Target, an F5/8 type C domain-containing protein: MFRDQSQNLSVAASLVPAARTATANGTGIDLQGFRAATVIVSAGTITDGTHTPKVQESDDNSAWTDVDAADLTGLLVAIISASVQEVGYRGLKRYLRVVSTVSGATTGGVYSASVIRGQPLKSPK

Starting design, an 87-residue minibinder: MFKAFRKALSELYANTPSKEFRKALKELLKEAKENGDSAMQFAVDVLDQQLDLFYKNNGDDDDVAPAAIKGFYEMLMNLLKLLERLL

Here is the predicted structure of the unmutated complex.
Amino acid sequence: MFRDQSQNLSVAASLVPAARTATANGTGIDLQGFRAATVIVSAGTITDGTHTPKVQESDDNSAWTDVDAADLTGLLVAIISASVQEVGYRGLKRYLRVVSTVSGATTGGVYSASVIRGQPLKSPK
Amino acid sequence: MFKAFRKALSELYANTPSKEFRKALKELLKEAKENGDSAMQFAVDVLDQQLDLFYKNNGDDDDVAPAAIKGFYEMLMNLLKLLERLL
């Protein structure tokens, strides 16, 4: 998928890189025009707190539902220091976002969650 | 080329005062984009997007804590390693 050409990929931030101590809902990322989406969570040092990411899907960028495990090619787990995670999305909804649920954070840590959109509909498979 | 870029990023963080980090990284990214192939140019554009978003949401050069800059640098390095694997 992502090894065809770099010009066939788009990356958009759902959770912008920030020092995070609180639960946050990421920006909805529009998948229209692409056949494939991969969610990436990248982190630096996580000093404290439990930071639990999840992927949500939507048809209208307003009403959100958790993506079923059957529609992900893996599992996002708690964000720990110096980690990067990725899961593929195989559902049919138009929008994705990442939500980070946070408890017990005073200092937290810096991380981001992004969506890589690939296989644009105008490019051959 | 990615190995050289990762080394440059690491040396930049190690040798640049926190208050100058944003400007120094912008210059490194510009140079890497001008001298890189299409895979490097894509990776640079992603890191540049992350850089702009970080400072927009976490404060100006003088306001962002050094510990947050360290975390951001670490996050960028991990993201770069992933992009290297995917591209």

The site was a patch of target strands and their adjoining loops. Binder helix 3 lay along the target stretch from Leu9 to Ala19, while helix 4 crossed target Ile40, Ser42 and Thr45 and reached Val84 and Glu86. Both helices touched target Pro17. All structures and outcomes described here were computed, and none was measured experimentally.

## Trial 1

Q50N+L82A strengthened the modelled interaction and became the running best. On helix 3, the shorter Asn50 kept its contact with target Pro17 but gave up the hydrogen bonds Gln50 had made to target Ser112 and Ser114. On helix 4, Ala82 still met target Ile40 but no longer reached Val84. Smaller side chains may have let the helices settle more comfortably, though neither substitution was tested alone.

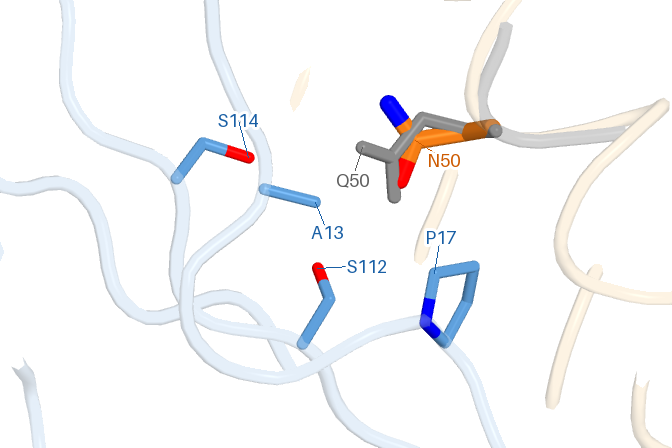
Q50N, with the old side chain in gray, the new one in orange, and target Ala13, Pro17, Ser112 and Ser114 in blue. In every panel, a dashed line is a polar contact in that particular model; the description keeps to bonds found in a majority of the models.

## Trial 2

With L53I+F72L+E74Q+A82I, the modelled interaction became far weaker, and the binder could not be placed reliably. Previously, binder Leu53 and Phe72 had both rested against target Pro17, Glu74 had hydrogen-bonded to target Thr45, and Ala82 had touched target Ile40. Reshaping so much of the interface probably spoiled the fit, but no single substitution could be blamed.

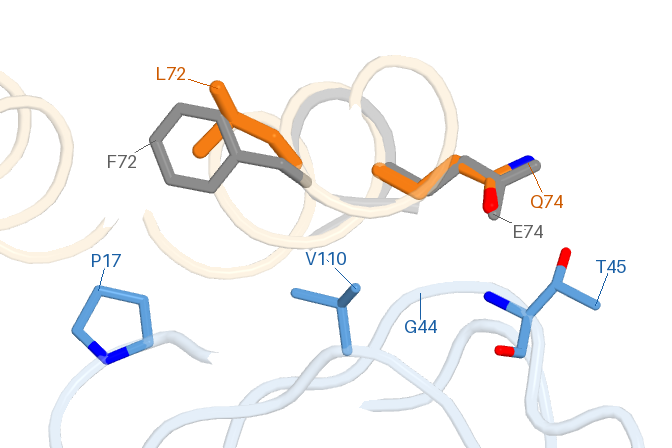
E74Q and F72L laid onto the earlier design's pose, with target Pro17, Gly44, Thr45 and Val110.

## Trial 3

A68F+E84T, both on helix 4, weakened the modelled interaction. Ala68 had only grazed target Val110, whereas Phe68 lay against both Val110 and Ala19. Binder Phe54 meanwhile traded target Val110 for Ala18, suggesting that the new ring competed with it for space. Binder position 84 made no lasting contact as either residue, although threonine generally suits a helix less well than glutamate.

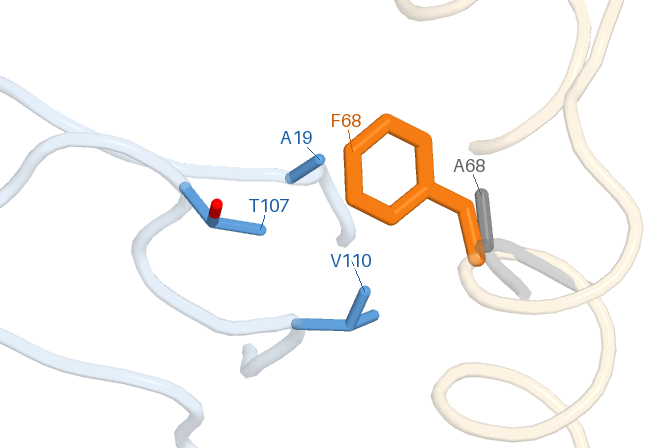
A68F with target Ala19, Thr107 and Val110.

## Trial 4

The modelled interaction was much weaker after F72K+M75S, and no dependable pose emerged. On helix 4, Phe72 had covered target Pro17, and Met75 had nestled among target Pro17, Ser42, Ala43, Tyr111 and Ser112. A charged lysine and a small polar serine were probably poor replacements for this central hydrophobic packing.

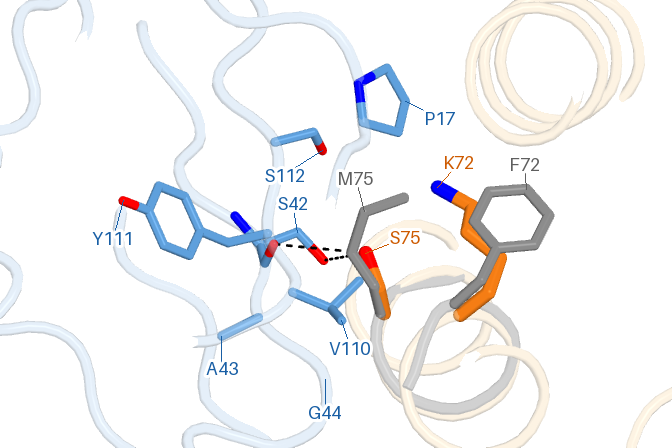
M75S and F72K with target Pro17, Ser42, Ala43, Tyr111 and Ser112.

## Trial 5

N57E+A68M gave a stronger modelled interaction, and both substitutions were carried forward. Glu57 on helix 3 leaned on target Val16 as Asn57 had, and the flexible Met68 only brushed target Ala19 and Val110. Binder Gln49 recovered a hydrogen bond to the backbone of target Val11, while binder Asn58 lost one to target Ala19. These small shifts did not clearly explain the gain.

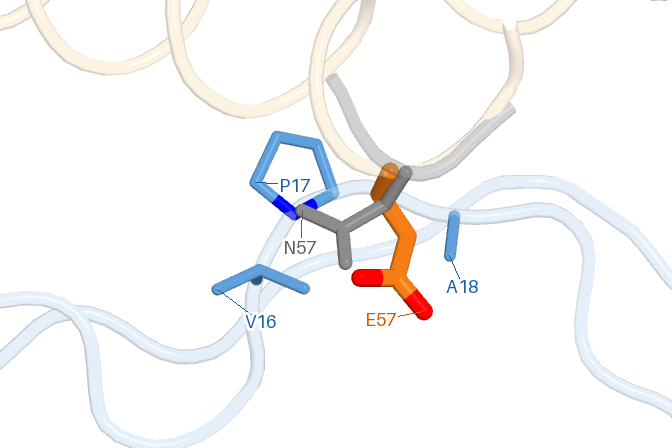
N57E beside target Val16, Pro17 and Ala18.

## Trial 6

At the end of helix 4, R85V+L86S left the modelled interaction weaker. Val85 could not replace the salt bridge from Arg85 to target Glu86. Ser86 hydrogen-bonded to that glutamate instead, but Leu86's contacts with target Ile40 and Pro124 were gone, as were its backbone hydrogen bonds to target Leu121 and Lys122. The new polar contact apparently did not make up for the combined losses.

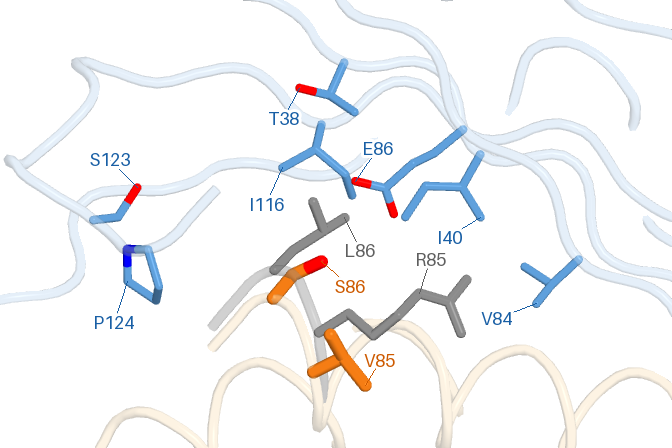
L86S and R85V with target Ile40, Val84, Glu86 and Pro124.

## Trial 7

L53W+F54A+E84A+R85K greatly weakened the modelled interaction. On helix 3, Trp53 added target Ala12 and Ala13 to the leucine's contacts, and Ala54 still touched target Pro17. On helix 4, Lys85 preserved the salt bridge, and Ala84 lost only a faint contact with target Lys122. However, binder Phe72 came away from target Pro17, and binder Met75 from target Ser112. Redistributing bulk along helix 3 may have disturbed the central packing.

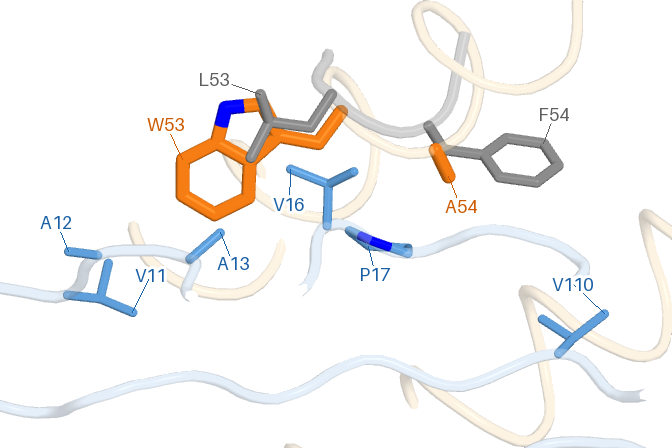
L53W and F54A with target Ala12, Ala13, Val16 and Pro17.

## Trial 8

The modelled interaction was essentially unchanged by D63Q+L86I, so the running best stayed. Binder position 63, in a loop, had no persistent target contact before or after. Ile86 met target Pro120 in place of the leucine's packing and backbone hydrogen bonds, which suggested that those particular contacts were dispensable.

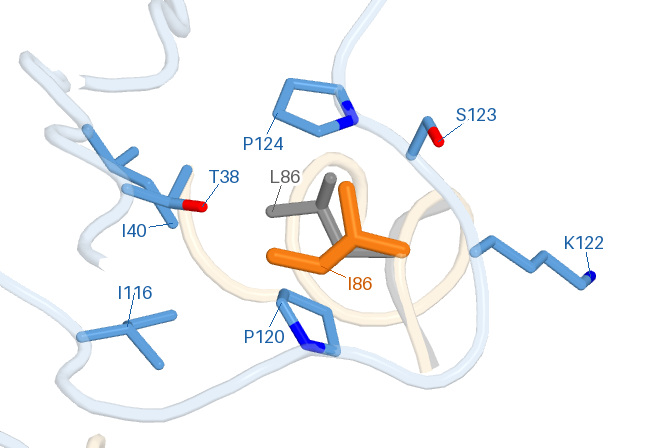
L86I with target Ile40, Pro120, Lys122 and Pro124.

## Trial 9

M75A+E84D made the modelled interaction far weaker. Ala75 kept the backbone hydrogen bond to target Ser42 and the contact with Ala43, but was too short to reach target Pro17, Tyr111 or Ser112. Asp84 gave up only a glancing contact with target Lys122. The space vacated by the methionine was the likelier cause, though aspartate may also have destabilized helix 4.

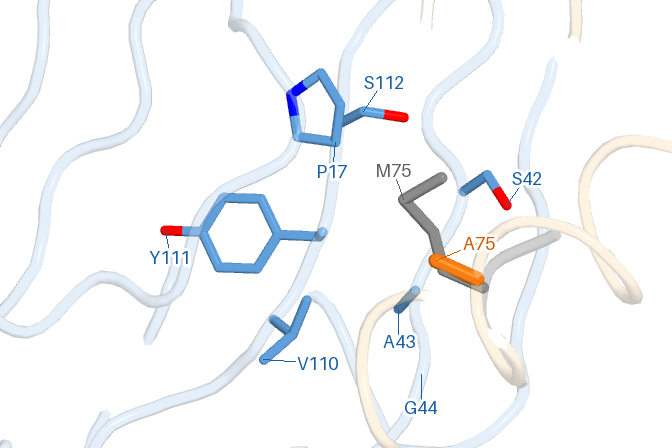
M75A with target Pro17, Ser42, Ala43, Tyr111 and Ser112.

## Trial 10

A82V+L86I made no appreciable difference to the modelled interaction and was not kept. Binder Val82 retained the alanine's contacts with target Ile40 and Val84, but not with Glu86. Binder Ile86 merely skimmed target Leu9 and Ile116. There appeared to be room for a slightly larger side chain at binder position 82, with no evident benefit in this pairing.

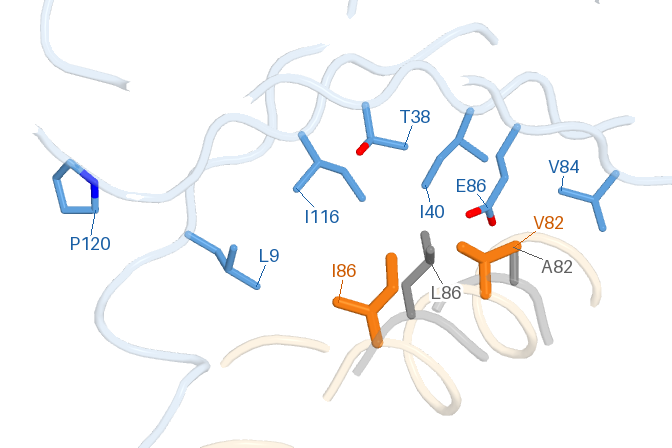
L86I and A82V with target Leu9, Ile40, Val84, Glu86 and Ile116.

## Trial 11

With G71A+L86I, the modelled interaction held about level, and the running best remained. Gly71 on helix 4 had sat just within reach of target Gly44 and Val110, and the added methyl group rested against target Thr45 and Val110. Ile86 kept only target Ile40 from the leucine's partners. The extra packing at position 71 seemed tolerated but brought no net gain.

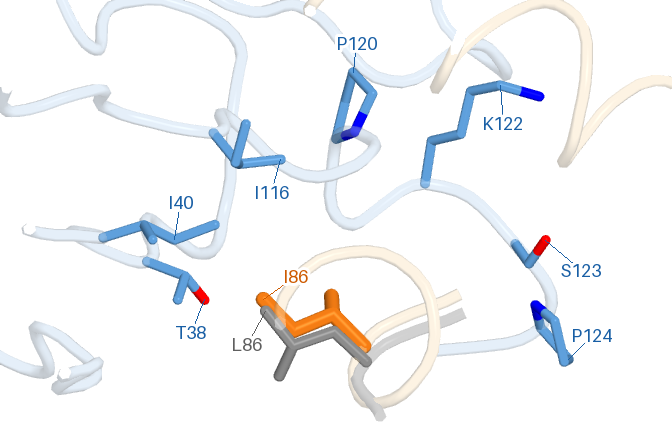
L86I near target Thr38, Ile40, Ile116 and Pro124.

## Trial 12

A far weaker modelled interaction followed E57M+N78Y+L79P+L86F, and the binder's placement became uncertain. Binder Asn78 and Leu79 had hydrogen-bonded to target Ala43 and Ser42, respectively, while Glu57 had touched target Val16 and Leu86 had met target Ile40. Proline lacks the backbone amide hydrogen that a helix relies on, so Pro79 may have distorted helix 4. The new aromatic rings could also have crowded the interface.

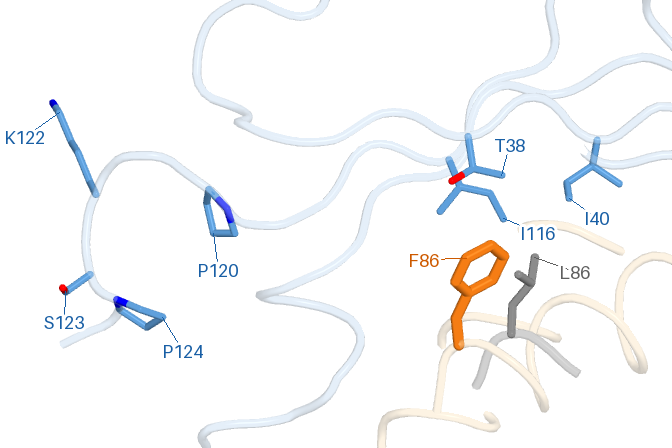
L86F with target Ile40, Ile116, Pro120 and Pro124.

## Trial 13

S38M+Q49L+D63Q+L86I made the modelled interaction stronger and became the running best. On helix 3, Leu49 exchanged the glutamine's hydrogen bond to the backbone of target Val11 for nonpolar contact with Val11 and Ala12. Binder Met38 and Gln63 had no regular target partners, and Ile86 lightly touched target Thr38, Ile40, Glu86 and Ile116.

D63Q+L86I had been neutral in trial 8, which pointed to the other two substitutions. Matching leucine to a hydrophobic patch was the most direct explanation, but an indirect effect of Met38 on helix 3 could not be excluded.

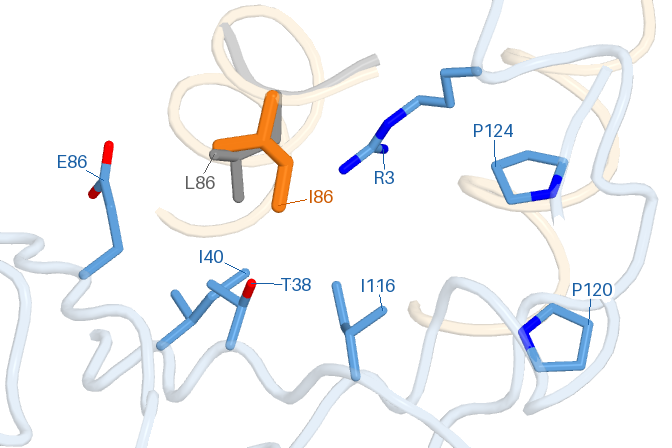
L86I with target Thr38, Ile40, Glu86 and Ile116.

## Trial 14

E57F+L83K weakened the modelled interaction sharply, leaving no trustworthy pose. Glu57 had rested on target Val16, and Leu83 on helix 4 had made only slight contact with target Ile40 and Ile116. Lysine may have brought a charge too close to those isoleucines or upset the binder's own packing. Its effect could not be separated from that of the bulky Phe57.

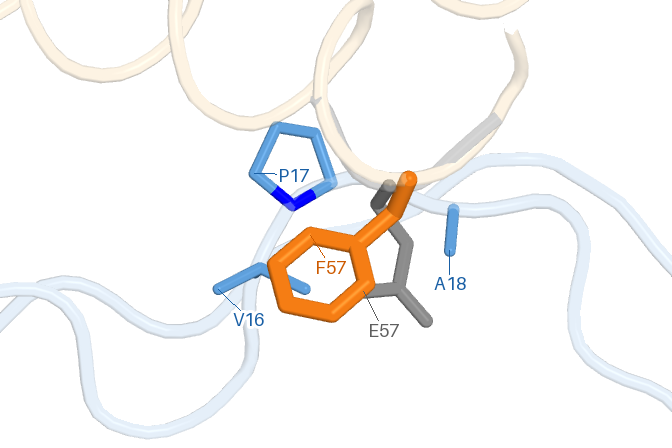
E57F laid onto the earlier design's pose, with target Val16, Pro17 and Ala18.

## Trial 15

After M68H+L87I, the modelled interaction was about the same, and neither substitution was retained. His68 settled against target Ala19, which Met68 had only brushed. At the binder's C terminus, Ile87 made fuller contact with target Leu9 than Leu87 had. Closer packing at these edges of the site appeared to add little.

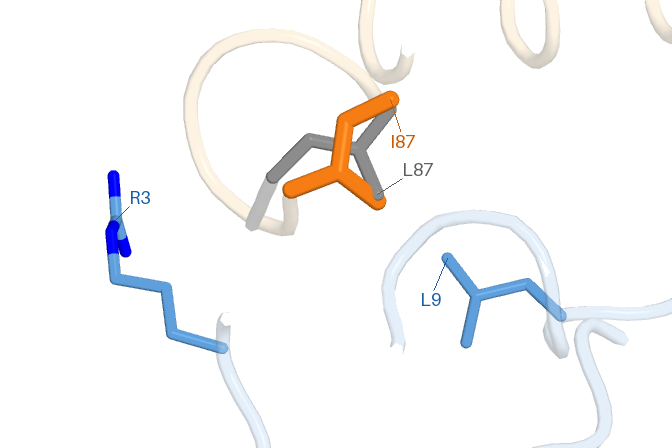
L87I with target Arg3 and Leu9.

## Trial 16

F54L+M75D produced a much weaker modelled interaction, with no well-defined binding pose. Phe54 on helix 3 and Met75 on helix 4 had both pressed against target Pro17. Aspartate would put a short, charged side chain where methionine had reached target Tyr111 and Ser112, probably losing packing and paying a cost to shed water. That reading agreed with trials 4 and 9, although losing the Phe54 ring may have contributed.

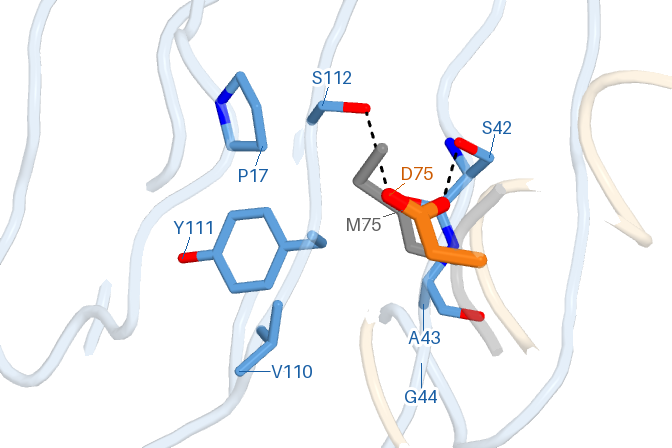
M75D with target Pro17, Ser42, Ala43, Tyr111 and Ser112.

## The overall best design

The best design came from trial 13: MFKAFRKALSELYANTPSKEFRKALKELLKEAKENGDMAMQFAVDVLDLNLDLFYKENGDDDQVAPAMIKGFYEMLMNLLKALERIL

It carried S38M+Q49L+Q50N+N57E+D63Q+A68M+L82A+L86I. Its modelled interaction was far stronger than that of the start, and its interface was predicted with confidence.

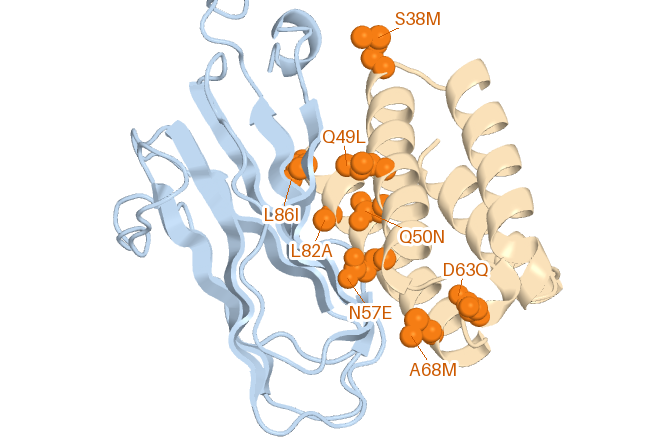
The final complex, with the target in pale blue, the binder in pale orange and the side chains that differ from the start as orange spheres.

## What the predictions favored

The predictions favored a hydrophobic cluster of binder Leu53, Phe54, Phe72 and Met75 around target Pro17. The case for a long nonpolar side chain was best at position 75, where every variant with serine, alanine or aspartate fared far worse, though each carried a second substitution. Along helix 3, nonpolar Phe42, Val46 and Leu49 covered the target patch around Val11. Polar contacts bordered this packing, linking binder Asn58 to the backbone of target Pro17, Glu74 to target Thr45, Asn78 to the backbone of target Ala43, and Arg85 to target Glu86.

The smaller Asn50 and Ala82 were favored as a pair in the binder. Valine was also tolerated at 82, leucine or isoleucine suited 86, and methionine or histidine suited 68. The changes to avoid, all inferred from combined substitutions, were shrinking or charging the central cluster, placing proline within helix 4 or lysine at 83, and removing the position 85 salt bridge together with the nonpolar side chain at 86. Large aromatic residues at binder positions 53, 57, 68, 78 and 86 appeared only in designs with weaker predicted binding, even where they added contacts.